The target is MazF, a bacterial toxin that cleaves mRNA. The site examined here combines a short helix, several strands and neighbouring loops, and the binder is an antibody Fv.

Target sequence: MVKRGDIISAVLPGDYGKPRPVLVVQSDLFDQHPSVTVLPITSHMVDAPLFRLSLDPERTGLNRPSQVMIDKATTIARKRLVQPIGRMPEDDMLRLNRLLAVFMGIVT

Starting design: VH: EVQLQQSGAELVKPGASVKLSCTASGFSITSSNMHWVKQRPEQGLEWIGRIRPSDGVTKYDPKFQGKATITADTSSNAAYLQLSSLTSEDTAVYFCARLTYDSSYWGQGTLVTVSS VL: DIVLTQSPASLAVSLGQRATISCRASESVETDPIDYAHWYQQKPGQPPKLLIYRLSKLQSGIPTRFSGSGSRTDFTLTINPVEADDVATYYCQQIFWDFLAFGGGTKLEIK

Numbering runs sequentially along each chain; binder residues carry VH or VL, and residues without a chain label belong to MazF. At the start, VH mainly faces P57 to G61 and the Q83 to I85 strand, while VL meets the regions around R20, S43 and R64. All structures and outcomes here are computed predictions, not laboratory measurements. Each step mutates the best design so far, called the reference.

Step 1 is VH Y101N + VL E30W. The tyrosine, in CDR-H3, lies against P57, R64 and P65, and the glutamate, in CDR-L1, forms a salt bridge with R64. Following these mutations, the antibody is predicted to bind far less tightly. No reliable pose emerges, and although losing both partners of R64 is a plausible cause, their effects cannot be separated.

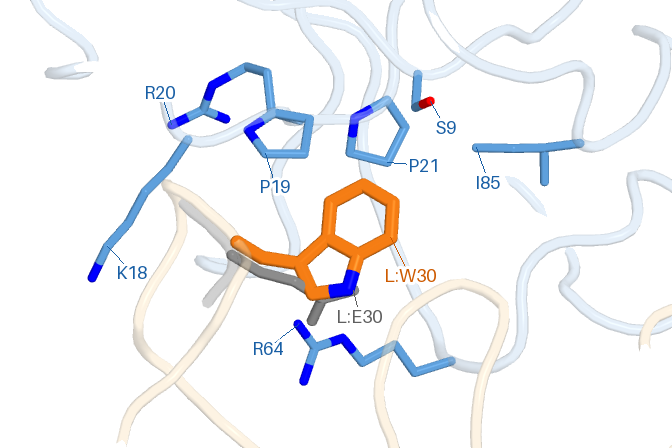
VL E30W near K18, P19, R20 and R64, with the old side chain gray, the new one orange and target residues blue. Here and below, any dashes link polar atoms that lie close in one sampled model; the discussion ignores those that don't recur across predictions.

Step 2 is VH V57K + VL E27Q. The CDR-H2 valine rests on P84 and I85, while the glutamate has no stable target contact. The result for modelled binding is a large loss, with no dependable pose. The lysine is the likelier cause, since it brings a charge to a nonpolar patch.

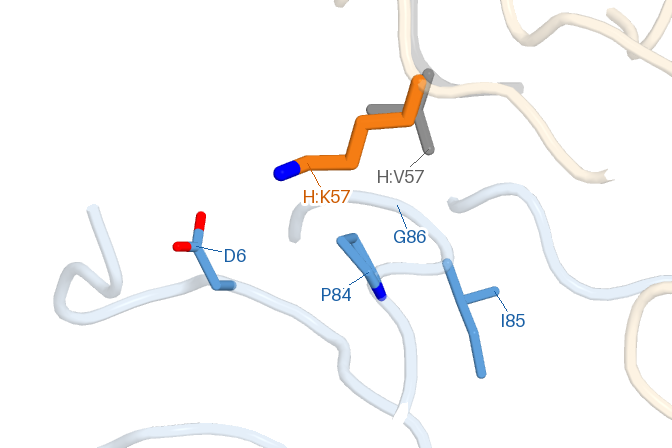
VH V57K beside P84, I85 and G86.

Step 3 is VL D32R + VL P33Q. The aspartate pairs with R20 and hydrogen-bonds to T42 and the S43 backbone; the proline's backbone bonds to R64. The variant is expected to engage MazF far less strongly, and its placement is uncertain. Repulsion from R20 or a loosened CDR-L1 could be responsible.

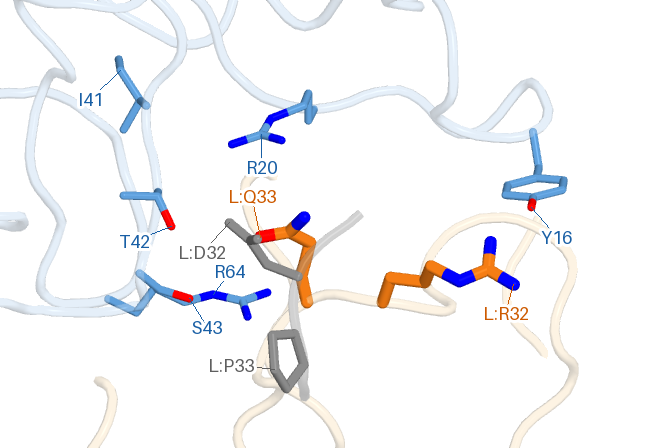
VL D32R + VL P33Q with R20, T42, S43 and R64.

Step 4, VH R98L + VL D32P, replaces the salt-bridge partners of E58 and R20, respectively. By the model's reckoning, this is about as good a binder as the reference, which stays in place. The leucine makes no steady contact, and the proline only grazes R20, T42, S43 and R64. Apparently neither salt bridge is essential.

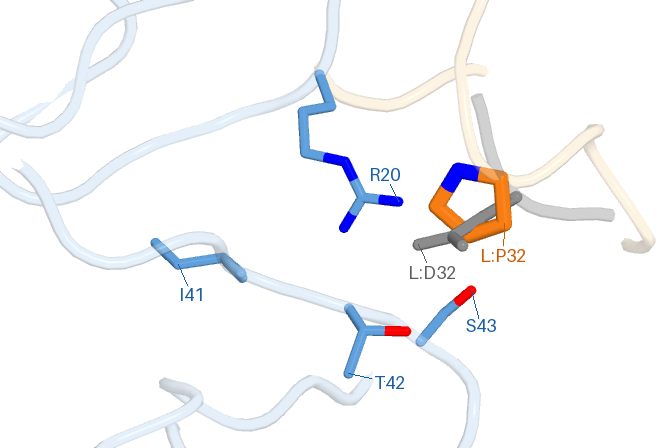
VL D32P beside R20, I41, T42 and S43.

Step 5 is VH Y101G + VL F96R. The tyrosine covers P57, R64 and P65, and the CDR-L3 phenylalanine bonds to N63 through its backbone. In this variant, the predicted interaction is greatly weakened, leaving no trustworthy pose. Either aromatic ring may matter, for packing or for loop shape.

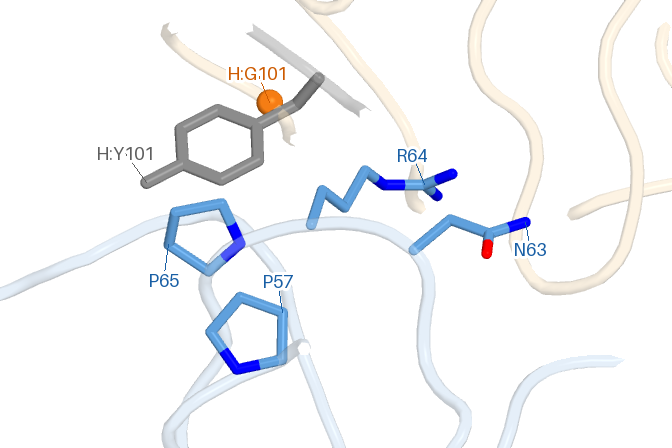
VH Y101G with P57, N63, R64 and P65.

Step 6 is VH T58E + VL T31S. VH T58 just brushes Q83, while VL T31 sits against D15 and R20 and bonds to the backbones of K18 and P19. After these mutations, the antibody is predicted to bind about as tightly, and the reference is unchanged. Serine keeps both bonds and also lies against K18, suggesting that threonine's methyl group is dispensable. The glutamate remains peripheral.

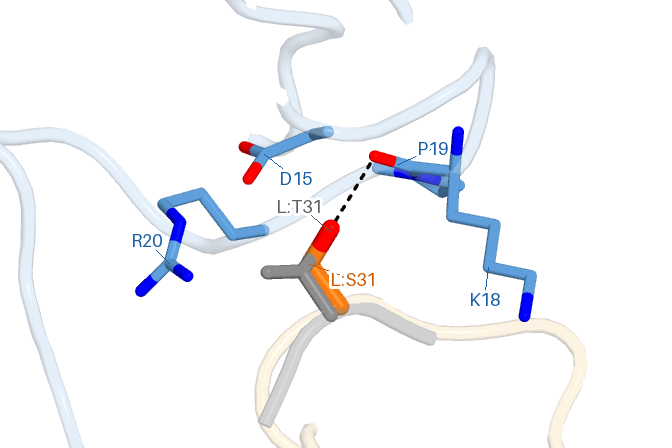
VL T31S among D15, K18, P19 and R20.

Step 7 is VL P33N alone, at the proline whose backbone bonds to R64. Computed binding shows a large loss, and the pose is unresolved. Asparagine could offer the same backbone bond, so the proline probably matters for holding CDR-L1 in shape. Its removal could also account for step 3.

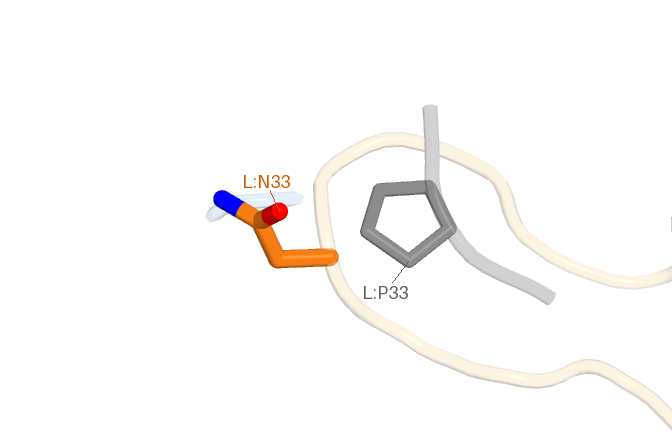
VL P33N, with no target residue near enough to be drawn.

Step 8 is VH S31D + VL Y36Q. The serine scarcely reaches E58, and the tyrosine presses against R64 and P65. The variant is predicted to engage MazF far less strongly. Without a reliable pose, lost aromatic packing and repulsion between the aspartate and E58 both remain possible explanations.

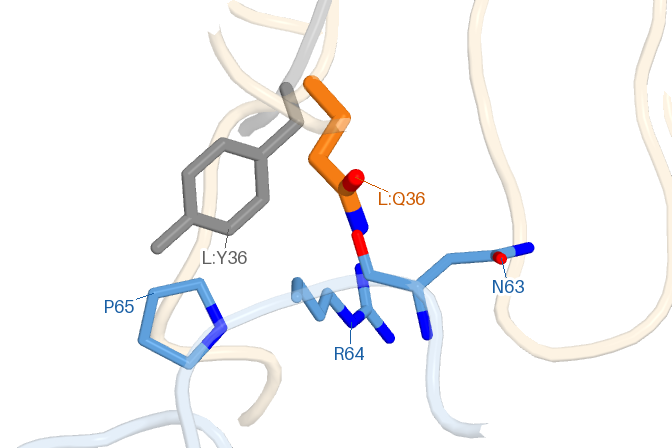
VL Y36Q, laid onto the earlier design's pose, with N63, R64 and P65.

Step 9 is VH S32Y, at a CDR-H1 serine that only skims E58. The model rates this variant a stronger binder, and it becomes the reference. The tyrosine lies against E58, while the salt bridge from VH R98 to that glutamate disappears. The larger side chain likely fills space that serine cannot reach, and the bridge again looks expendable.

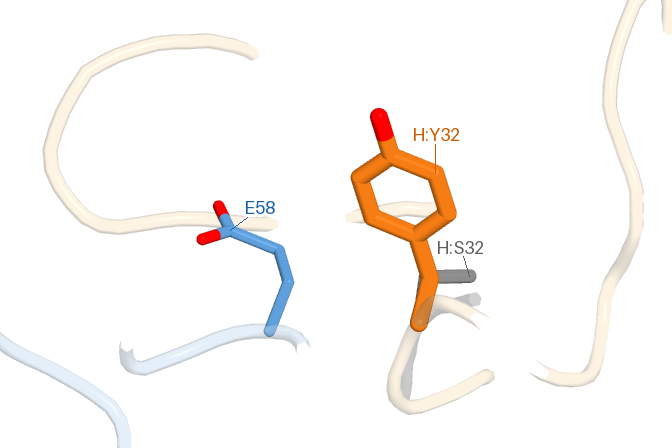
VH S32Y beside E58.

Step 10 is VH R52Y + VH Y101D. The arginine bonds to the R59 backbone and rests on T60 and G61; the tyrosine contacts P57, R64 and P65. The modelled interaction is greatly weakened, with no settled pose. Replacing VH Y101 has now accompanied a large loss three times, which suggests its ring matters, although a second mutation is present each time.

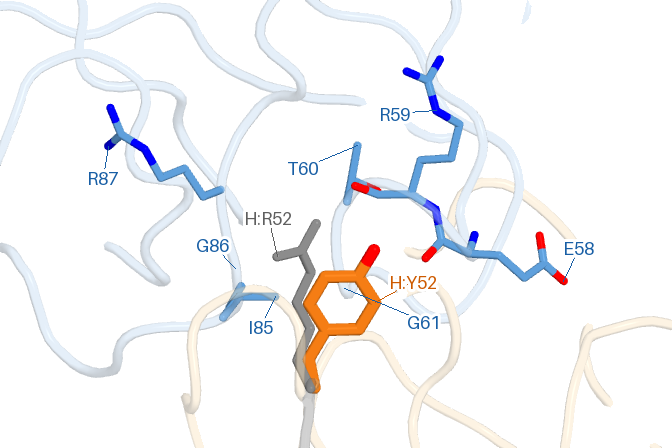
VH R52Y, laid onto the earlier design's pose, with R59, T60 and G61.

Step 11 is VL E30V, removing the glutamate that pairs with R64. Following this mutation, the antibody is expected to bind less tightly. Valine makes only glancing contact with K18, and new packing of VL I34 against R64 does not make up the difference. This salt bridge therefore seems to contribute.

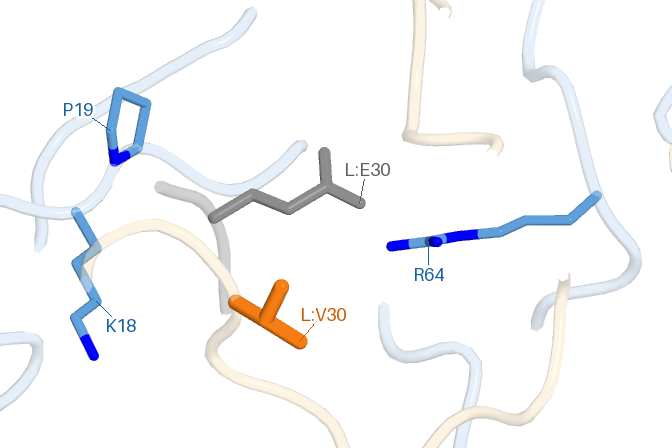
VL E30V with K18, P19 and R64.

Step 12 is VL Y36F + VL W97F. The tyrosine contacts R64 and P65, while the tryptophan nestles among P21, I41, T42, S43, L62, R64 and S66, its backbone bonded to N63. The result for predicted binding is a large loss, without a credible pose. A smaller ring probably underfills the tryptophan's pocket, though the missing tyrosine hydroxyl may also count.

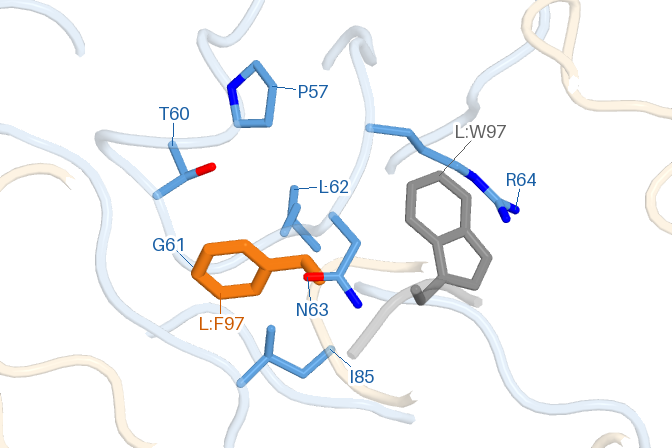
VL W97F, laid onto the earlier design's pose, with G61, L62, N63 and R64.

Step 13 is VL E30F + VL F96Y, changing the glutamate paired with R64 and the phenylalanine whose backbone bonds to N63. In the model, the variant engages MazF far less strongly and cannot be placed with confidence. The lost salt bridge likely explains part of this; the new ring or the added hydroxyl could explain the rest.

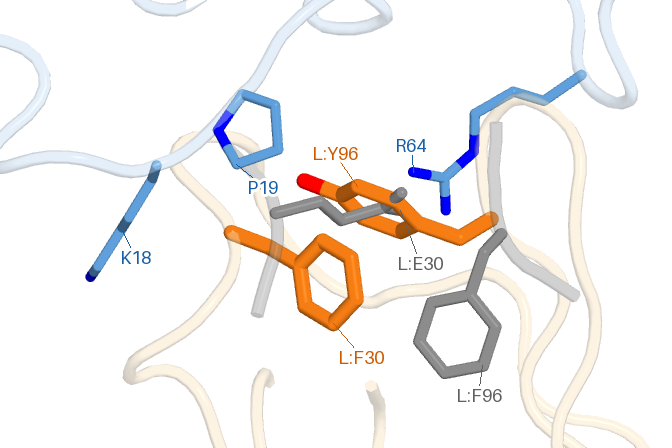
VL F96Y + VL E30F with K18, P19 and R64.

Step 14 is VH D55T + VL F96H. The aspartate lightly touches G86 and R87, and the phenylalanine makes its backbone bond to N63. By the model's reckoning, this is a far weaker binder. Histidine keeps that bond, and threonine has no stable contact. VH R52 loses its hold on R59 and T60, while VH Y32 gains a hydrogen bond to E58. These modest shifts do not readily explain so large a loss.

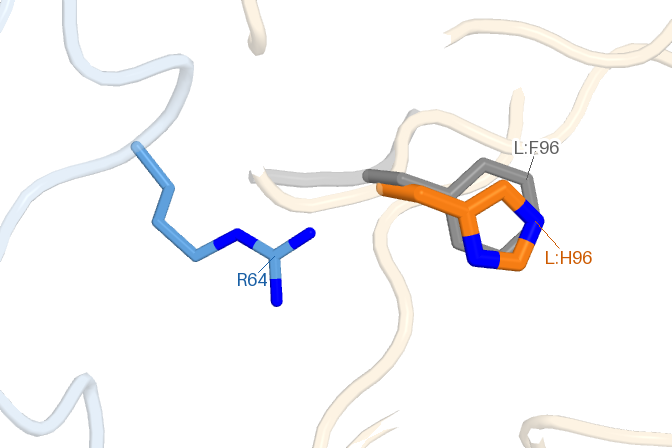
VL F96H with R64.

Step 15 is VL T31N, at a threonine that in the current reference lies against D15, K18 and R20. The predicted interaction is preserved, and the mutation is not carried forward. Asparagine hydrogen-bonds to the side chain and backbone of D15 and still touches K18, while VH R52 loses contact with T60. The new bonds may do little more than replace bonds to water.

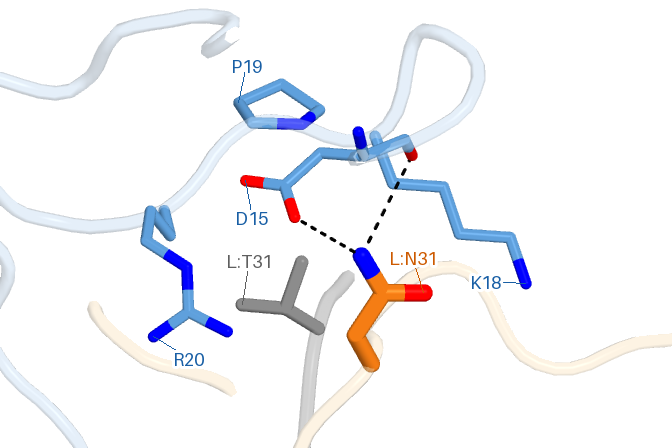
VL T31N among D15, K18, P19 and R20.

Step 16 is VH V57I + VL T31D. The valine rests on P84 and I85, and the threonine on D15, K18 and R20. With both mutations, the antibody is predicted to bind more tightly, making it the new reference. Isoleucine extends its packing to G86, and aspartate forms a salt bridge with R20 and a backbone bond with P19, despite sitting near the like-charged D15. VL I34 now lies against R64, VH Y101 no longer does, and VH N33 loses a bond to N63. Either fuller packing or the new charge pair could supply the gain.

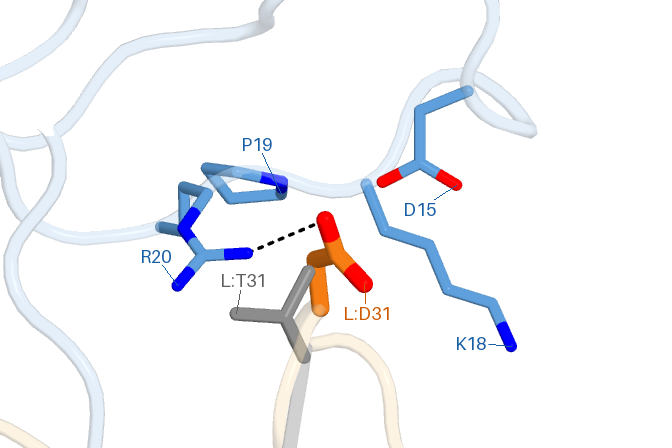
VL T31D among D15, K18, P19 and R20.

Step 17 is VH D55Y + VL D98Y. The first aspartate grazes G86 and R87, and the second leans on I85. Computed binding comes out level with the reference, which is kept. VH Y55 bonds to the backbones of R59 and R87 and covers T60, G86 and R87, while VL Y98 spreads over S9, Q83 and I85. CDR-H1 gains contact with E58, but VH R52 rearranges and VH Y101 leaves P57, so gains and losses may cancel.

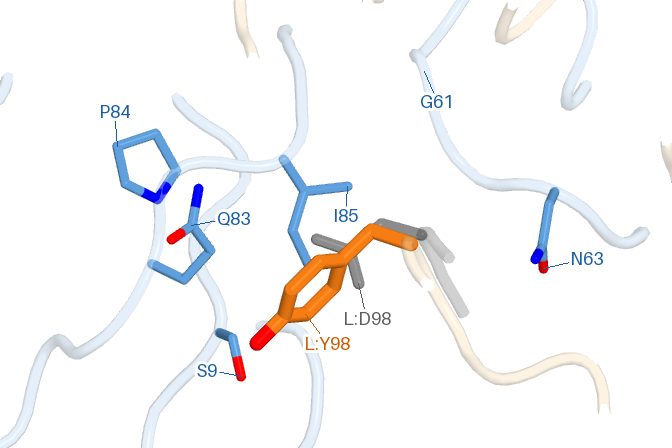
VL D98Y with S9, Q83, P84 and I85.

Step 18 is VH D55L + VL I95L. The aspartate sits at the fringe of G86 and R87, and the isoleucine lies against N63. The variant is predicted to engage MazF more strongly and becomes the reference. VH L55 settles onto G86, while VL L95 keeps the N63 contact and adds a backbone bond to R64. VH Y32 bonds to E58, and VH R52 trades the R59 backbone for those of P57 and E58; VH N33 and VH R50 lose bonds to G61 and I85, respectively. Better nonpolar fit or a small shift in CDR-L3 may be responsible, but neither mutation is tested alone.

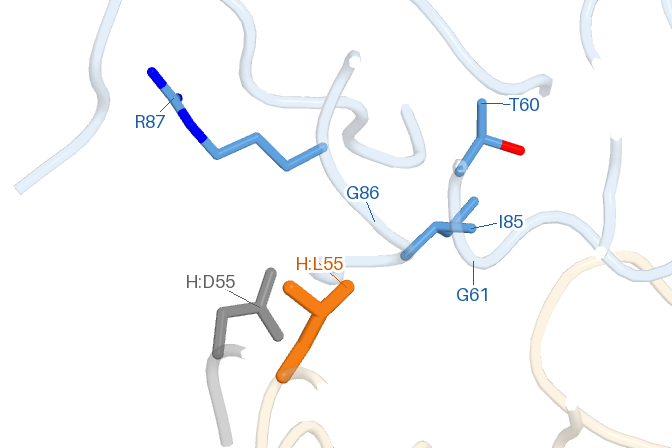
VH D55L with T60, G61, G86 and R87.

The best design overall carries VH S32Y + VH D55L + VH V57I + VL T31D + VL I95L. It is predicted to bind far better than the starting design, and its interface is modelled with confidence.

Final design: VH: EVQLQQSGAELVKPGASVKLSCTASGFSITSYNMHWVKQRPEQGLEWIGRIRPSLGITKYDPKFQGKATITADTSSNAAYLQLSSLTSEDTAVYFCARLTYDSSYWGQGTLVTVSS VL: DIVLTQSPASLAVSLGQRATISCRASESVEDDPIDYAHWYQQKPGQPPKLLIYRLSKLQSGIPTRFSGSGSRTDFTLTINPVEADDVATYYCQQLFWDFLAFGGGTKLEIK

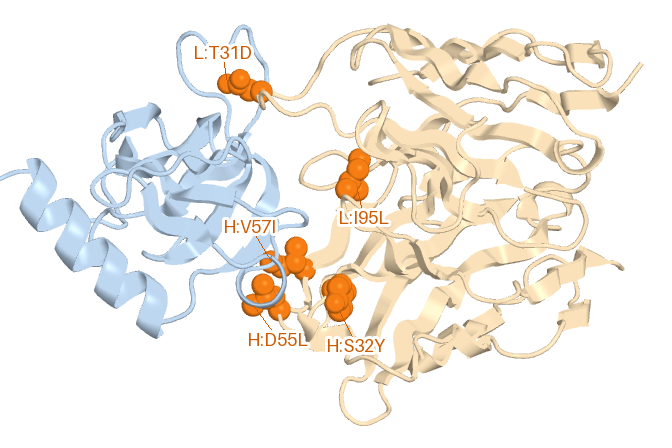
The whole final complex, with MazF pale blue, the antibody pale orange and side chains that differ from the start as orange spheres.

The predictions favor a binder that surrounds the N63 to P65 loop of MazF. VL L95, VL F96 and VL W97 hold it through backbone hydrogen bonds, with the tryptophan filling a broad pocket. The aromatic VL Y36 and VH Y101 flank R64, the acidic VL E30 pairs with it, and proline at VL position 33 appears to keep CDR-L1 in shape.

Around that core, they favor tyrosine at VH position 32 against E58, the only gain traced to a single mutation, and the best design retains VH R52 bonded to the neighbouring helix backbone. Paired mutations support aliphatic side chains at VH positions 55 and 57 along P84 to G86, and leucine at VL position 95. VL position 31 accepts several small polar residues, with aspartate able to pair with R20.

The clearest things to avoid are replacing VL P33 and removing the charge at VL E30. Changing the core aromatics, even conservatively, or placing lysine at VH position 57 also looks risky, though that evidence comes from double mutants. The starting salt bridges of VH R98 and VL D32 appear dispensable, and added contacts alone do not ensure stronger predicted binding.